# Binding a helical face of an LprI family protein

A leucine on a helix of the target, flanked by valine and isoleucine and ringed by charged side chains, marked the middle of this binding site. The target was a lysozyme inhibitor LprI family protein from Undibacterium, and the binder was a 64-residue minibinder.

Target sequence: MRHLILLFTLACTTSFAHAIDCNKASNTMEINECASIEQQKVEAKLNQVYQRVLKGLEKDHASDRKFAEMKKAFVDAQLAWIKFRKAECDAVYHNNIGGTTRNAMYISCMQVRAKQRIAELEEFEKN

Starting binder: MIEKMEELMKRLAEISGRNPQAAMALELLEDMLDDLNNDGDDGGYGEDEVSQVMSIAAELLASQ

Folding the sequences together gives this model.
């Protein structure tokens, strides 16, 4: 009795887990959804890499008398980078006032900078 | 999320005169809150950025 109810519930849950195949996206809705998924992946990756590098710094240096300074500098760099990225991409946005592509240029600016920052953080981690 | 942001911002303001890192986090949260209240603009901060700055703020305040 309860067994059959659980089976039907699982089937409904899997129906809601429909994943779009972004290698086959072919209409505007699918293309826009895939762009949003890619943006979410890049931003999530950036946050993940930042946290991983921070944890690595703590693991390697927590007993170092200069650890507080090392951590502060690393955190300050990230805060400054967030401010810089927003300011730069705002300038890109405003440079295209009246154009139909300014929002896409803003989003592209944010994503390109995020990918560059990920690489910078990974290089920092190696050193 | 907004209510938690505003709580962090109030606490950061109390120490920002003597803590430049808190002042920077506060400035970012102010910009982020303004962005969340902005209707009709497509630009702005992502949720992951907001969460990252809130986490930094919380840790700063915990270390006071």
């Amino acid at each position: 009795m309860r067994h059959l109810i659980l089976l039907f519930t699982l089937a409904c849950t899997t129906s809601f887990a429909h994943a779009i195949d972004c290698n086959k996206a072919s209409n505007t809705m699918e293309i826009n959804e895939c762009a949003s998924i890619e943006q979410q992946k890049v931003e999530a990756k950036l946050n993940q890499v930042y946290q991983r590098v921070l944890k690595g710094l703590e693991k390697d240096h927590a007993s170092d008398r200069k650890f507080a300074e090392m951590k502060k500098a690393f955190v300050d760099a990230q805060l400054a980078w967030i401010k810089f990225r927003k300011a730069e991409c705002d300038a890109v946005y405003h440079n295209n006032i009246g154009g139909t592509t300014r929002n896409a240029m803003y989003i592209s600016c944010m994503q390109v900078r995020a990918k560059q920052r990920i690489a910078e953080l990974e290089e920092f981690e190696k050193n | 999320m907004i209510e938690k942001m505003e709580e962090l911002m109030k606490r950061l303001a109390e120490i920002s005169g003597r803590n430049p890192q808190a002042a920077m986090a506060l400035e970012l949260l102010e910009d982020m809150l303004d962005d969340l209240n902005n209707d009709g603009d497509d630009g702005g901060y992502g949720e992951d950025e907001v969460s990252q700055v809130m986490s930094i703020a919380a840790e700063l305040l915990a270390s006071q």

Every structure and binding effect described here was computed, not measured.

That leucine, target L79, lay against binder M24 and L28 of helix 2 and V53 and I56 of helix 3. Each candidate carried mutations in the parent sequence, the best binder so far, and replaced it only where stated. Residues below are the binder's unless assigned to the target.

## The two helices around target L79

D48Q, in helix 3, was predicted to be tolerated. Glutamine kept the aspartate's contact with target E43, reached target A44 and hydrogen-bonded to target N47, but these additions brought no clear benefit.

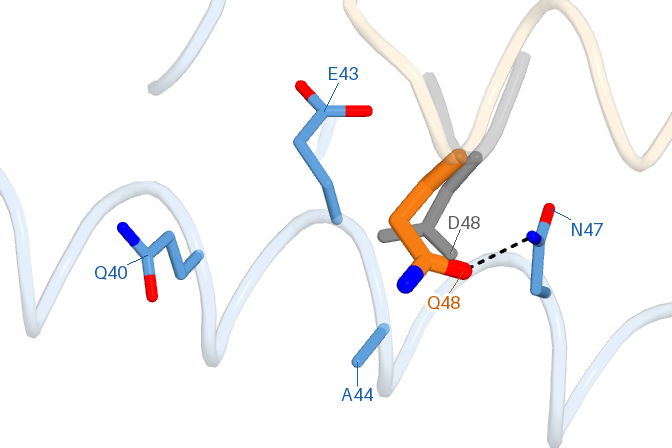
D48Q near target E43, A44 and N47, with the old side chain gray, the new one orange and target residues blue. The close-ups each come from a single predicted structure, whose polar contacts are dashed; only those that persist from model to model count as bonds in the text.

The helix 2 charge reversal E27K was predicted to be damaging. Glutamate had formed a salt bridge with target K83, whereas lysine found no lasting partner, probably because it now faced a like charge.

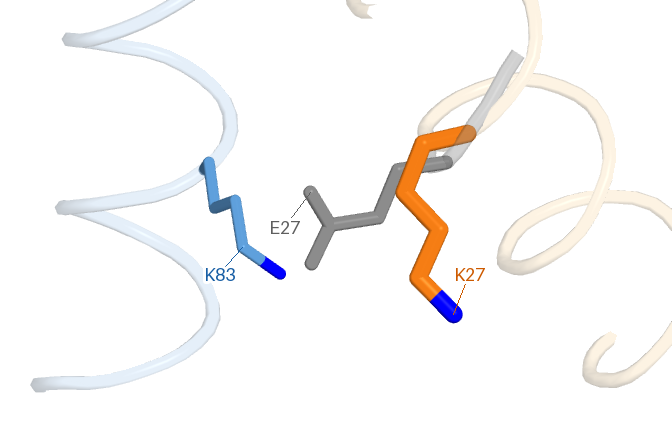
E27K beside target K83.

For Q21L/L28F/Q52E/V53L, the predicted effect was severely damaging. The glutamines had supplied hydrogen bonds to target D76, N47 and Q78, while L28 and V53 rested on target L79. The candidate could not be placed reliably, so lost hydrogen bonds could not be distinguished from crowding as a cause.

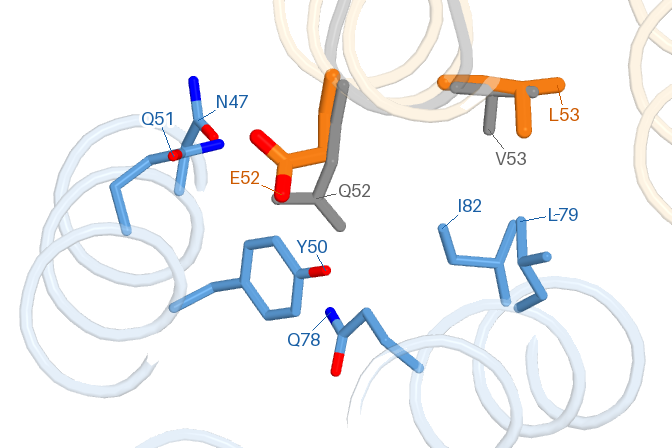
Q52E and V53L laid onto the earlier pose, near target N47, Y50, Q78 and L79.

M24E/G44E/D48G/I56M was predicted to be tolerated. E24 still touched target L79, and M56 stayed on target Y50 and L79, exchanging target V75 for Q78. E44 kept the hydrogen bond to target Y106, which used the backbone, while G48 only grazed target E43. New loop contacts with target D90 and H94 may have offset losses that included the salt bridge from E49 to target R85.

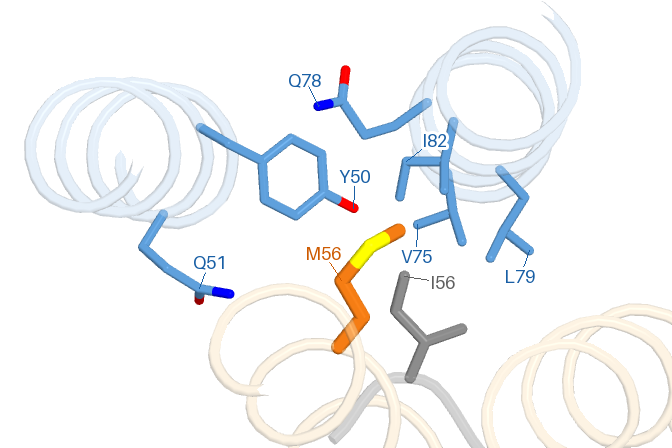
I56M among target Y50, V75, Q78 and L79.

Q21S was predicted to be advantageous and entered the parent sequence. Serine kept the hydrogen bond to target D76 but gave up glutamine's packing against target V75 and D76. Meanwhile M24 gained target D76 and A80, and A25 reached target L79, suggesting that a shorter polar side chain let helix 2 settle closer.

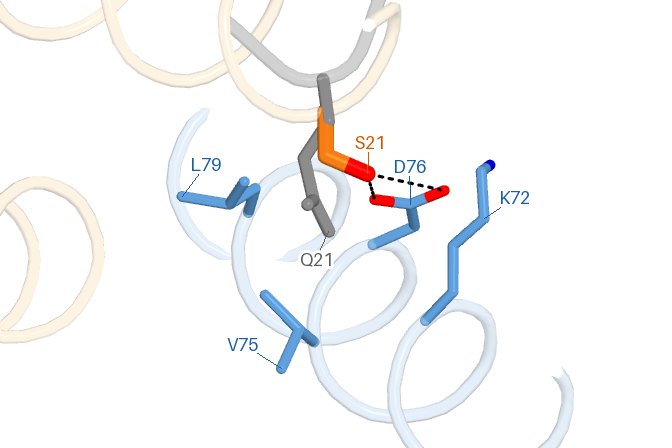
Q21S with target K72, V75, D76 and L79.

## The loop and the beginning of helix 3

The candidate D41T/D42E/E49D/I56Y was predicted to be highly damaging. In the parent sequence, D41 and D42 lay by target Y93, E49 paired with target R85, and I56 sat against target Y50 and L79. No dependable pose emerged to show which change mattered.

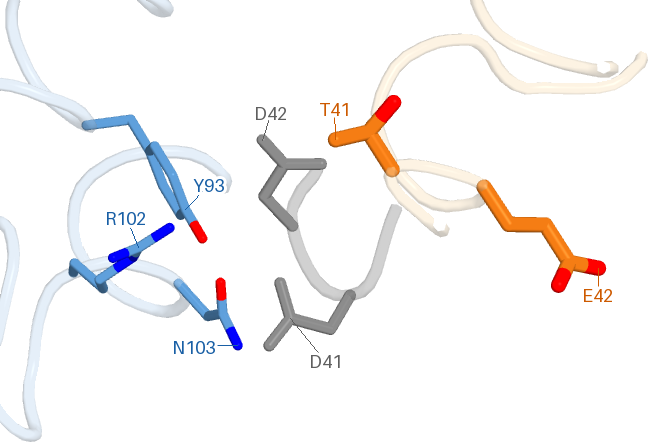
D41T and D42E laid onto the earlier pose, near target Y93, R102 and N103.

E49K alone was predicted to be severely damaging. The salt bridge to target R85 gave way to packing against target M110. Although helix 2 gained contacts with target K86, A25 left target L79 and G44 lost its bond to target Y106. A positive charge near the arginine plausibly shifted the binder.

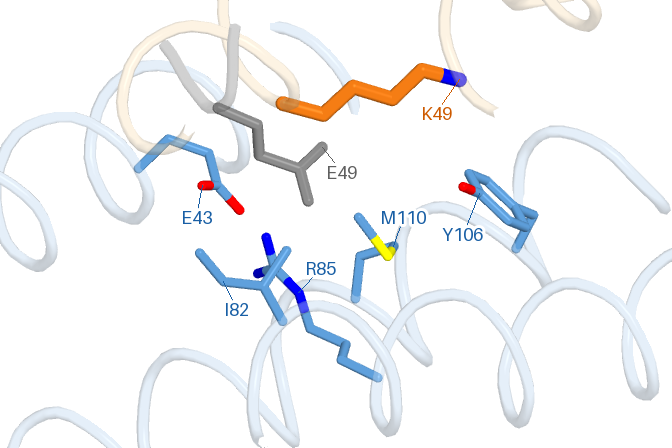
E49K with target E43, R85, Y106 and M110.

With E49R, the predicted effect was also severely damaging. Replacing the acidic partner of target R85 left no trustworthy pose, again consistent with repulsion between positive charges.

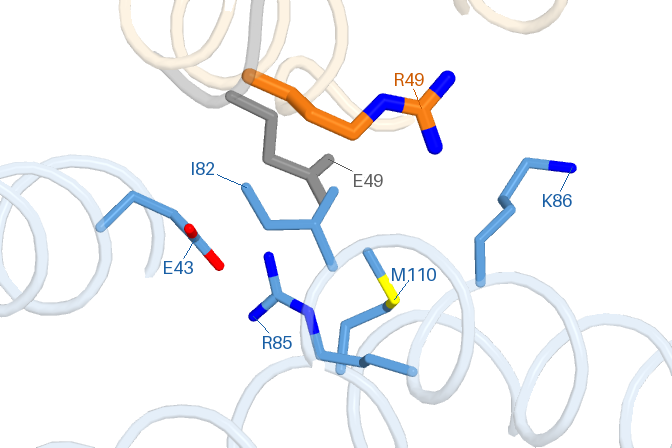
E49R laid onto the earlier pose, near target R85, K86 and M110.

## The hydrophobic patch and its polar border

D41S/D48L/V53Y/I56L was predicted to be strongly damaging. D48 had contacted target E43 and N47, and both V53 and I56 had leaned on target L79. Tyrosine may have been too bulky for the valine's place, but with four mutations and no reliable complex this remained a guess.

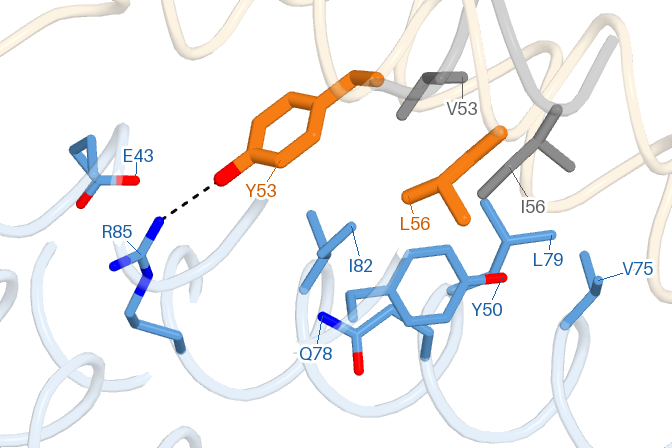
V53Y and I56L near target Y50, Q78, L79 and I82.

In helix 2, A25K was predicted to be highly damaging. Lysine touched target L79 as alanine had, but S21 lost its bond to target D76 and M24 came off target L79 and A80. Despite packing gained elsewhere, the long, charged side chain apparently disrupted this helix's close approach.

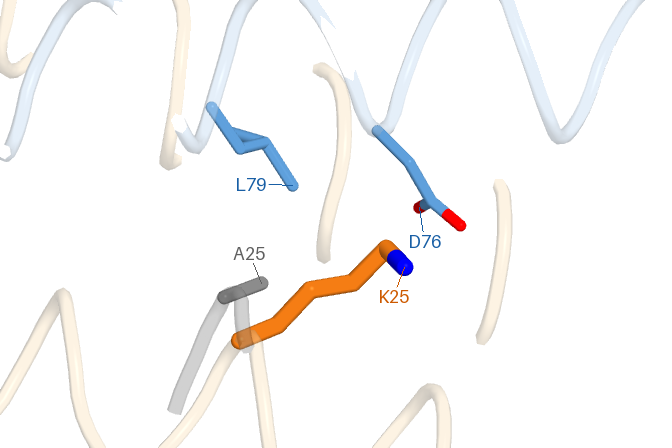
A25K beside target D76 and L79.

The combination D31N/D42T/E49R/Q52I was predicted to be severely damaging. N31 lost the salt bridge to target K83, and T42 lost contact with target Y93. R49 set a like charge beside target R85, while I52 kept packing but could not make glutamine's hydrogen bonds to target N47 and Q78. Given its effect alone, E49R may have sufficed.

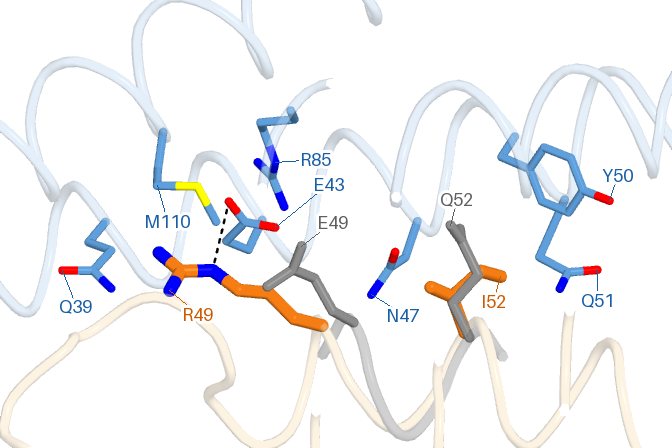
E49R and Q52I with target N47, Y50, Q51, R85 and M110.

I56T was predicted to be damaging. Threonine retained target L79 but no longer reached target Y50, and A25 also slipped off target L79. A smaller, more polar side chain probably could not span the ring and the leucine as isoleucine had.

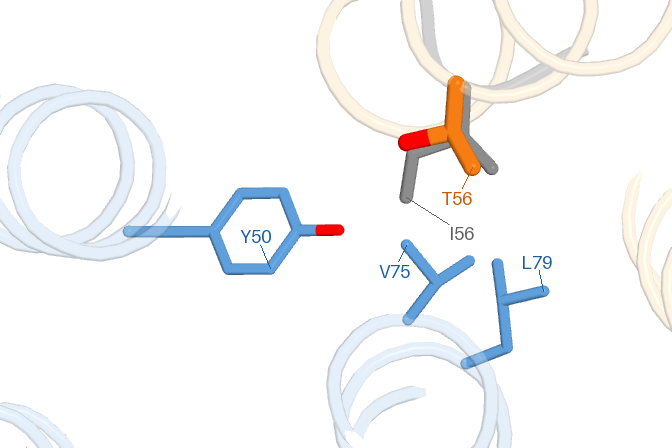
I56T with target Y50, V75 and L79.

For M24Q/M32K/D48E/I56N, the predicted effect was damaging. The binder adopted a different pose: residue 24 left target D76, L79 and A80 to hydrogen-bond with target E43, K32 brushed target Q39, and E48 and N56 had no stable partners. Making two nonpolar contacts of target L79 polar may have released the original arrangement.

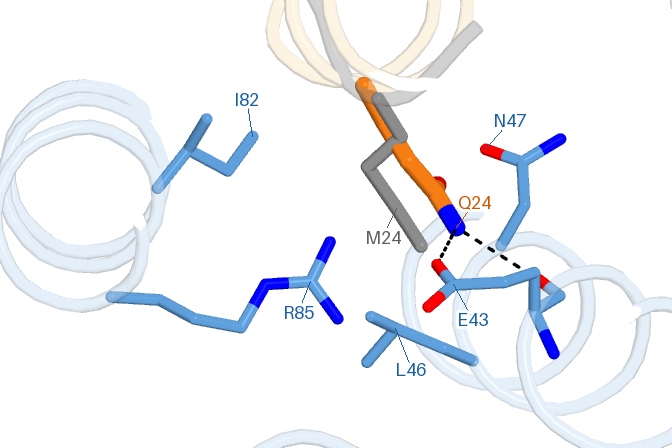
M24Q with the old binder laid onto the new pose, near target E43, L46 and N47.

## Helix 3 along target Q40 to Q51

Q52G was predicted to be advantageous and joined Q21S in the parent sequence. Glycine surrendered the hydrogen bonds to target N47 and Q78 and the packing on target Y50, and E49 lost its salt bridge to target R85. In exchange, E47 and D48 made backbone hydrogen bonds with target Q40, and D48 reached target A44. Removing the side chain seemingly let helix 3 seat itself better.

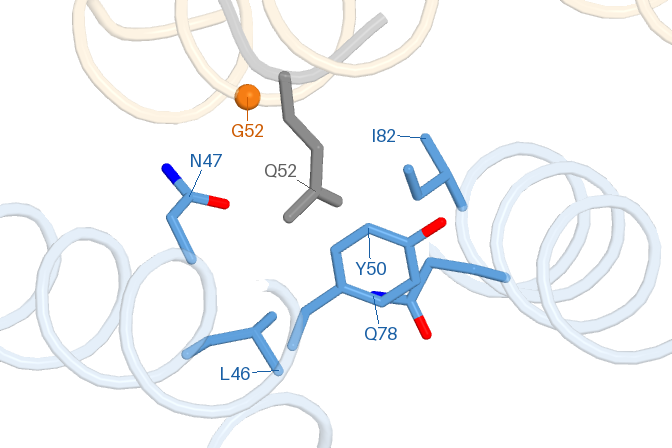
Q52G near target N47, Y50 and Q78.

Y45W/D48Q/E59D/L60I was predicted to be advantageous, and all four mutations were carried forward. The larger ring of W45 added target I82 to its contact with target K86. D59 gained a hydrogen bond to target Q51, I60 firmed up a glancing contact with target V75, and Q48 kept the aspartate's partners. G43 also gained a backbone bond to target D90. No single mutation could take the credit, and D48Q had been neutral in the starting binder.

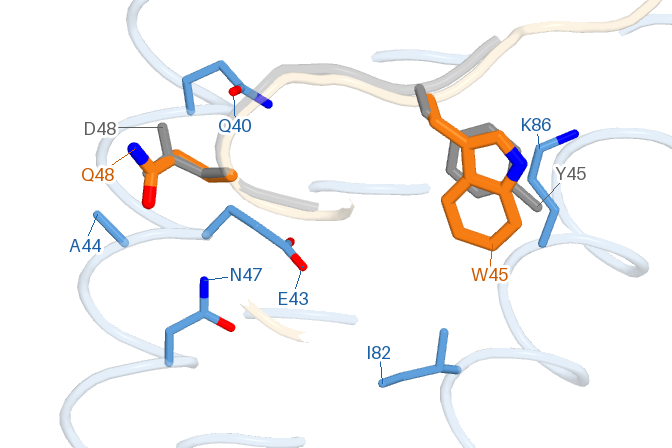
Y45W and D48Q with target Q40, E43, N47, I82 and K86.

S21A/G44N/Q48A/I56N was predicted to be severely damaging. It removed the hydroxyl that faced target D76, shortened the side chain lying on target Q40, E43 and A44, and put an amide where isoleucine had met target Y50 and L79. Without a credible pose, these changes and the loss of the loop glycine could not be separated.

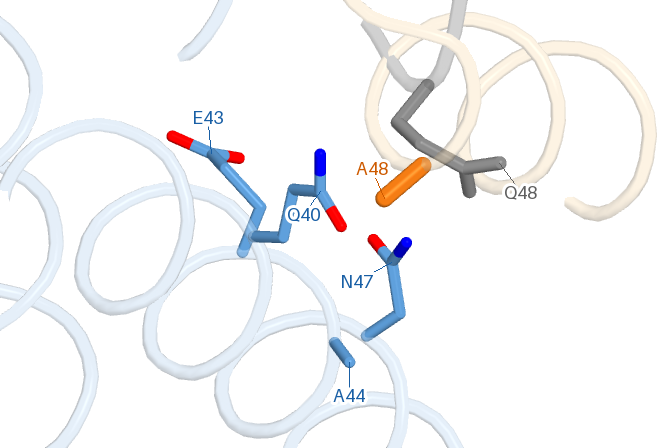
Q48A near target Q40, E43, A44 and N47.

The mutation E47L was predicted to be tolerated. Leucine preserved the backbone hydrogen bond to target Q40, which suggested that the side chain mattered little here.

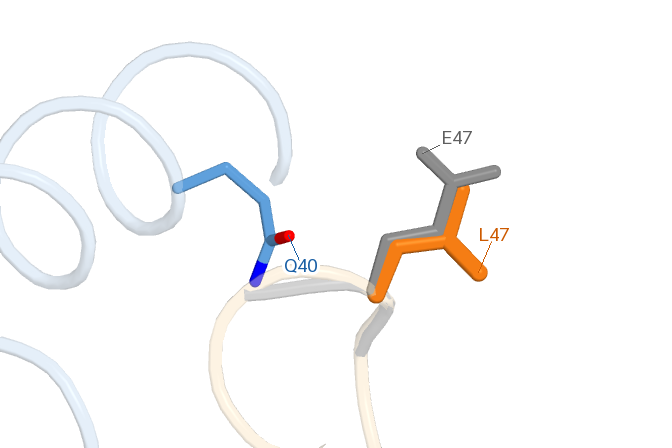
E47L beside target Q40.

For S55E, the predicted effect was neutral. Serine's hydrogen bond to target Q51 became faint contact with target N47 and Q51, and D41 lost a salt bridge to target R102. The contacts did not explain why these losses were tolerated.

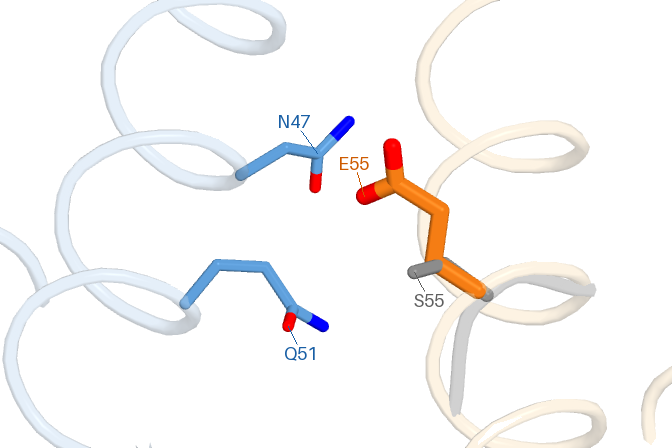
S55E beside target N47 and Q51.

## The whole interface

The best design carried Q21S/Y45W/D48Q/Q52G/E59D/L60I. It was predicted to be far better than the starting binder, with a confidently modelled interface.

Final binder: MIEKMEELMKRLAEISGRNPSAAMALELLEDMLDDLNNDGDDGGWGEQEVSGVMSIAADILASQ

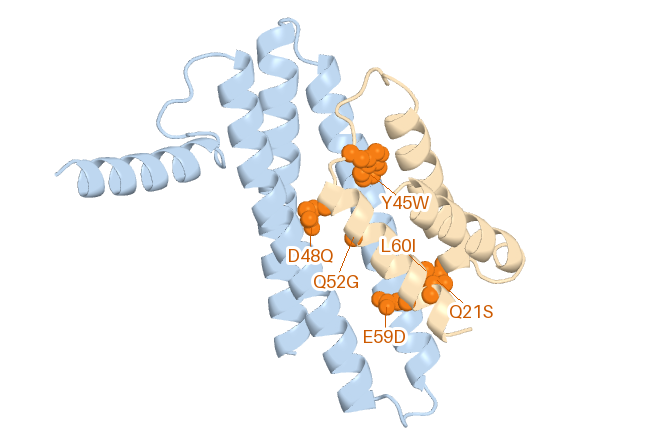
The final complex, with the target pale blue, the binder pale orange and side chains that differ from the start as orange spheres.

The predictions favored nonpolar cover for target L79 and its neighbors Y50, V75 and I82, supplied by binder M24, A25, L28, W45, V53, I56 and I60. They also favored small residues where the helices approached the target: serine at 21, alanine at 25 and glycine at 52. Around this center, the preferred design kept an acid at 27 for target K83, polar side chains at 55 and 59 for target Q51, and backbone hydrogen bonds from the loop and the beginning of helix 3.

The predictions argued against lysine at 25 or 27, a small polar residue at 56, and a positive charge at 49, even though the salt bridge from that position was dispensable. Overall, they appeared to favor closely seated helices over the preservation of every polar contact.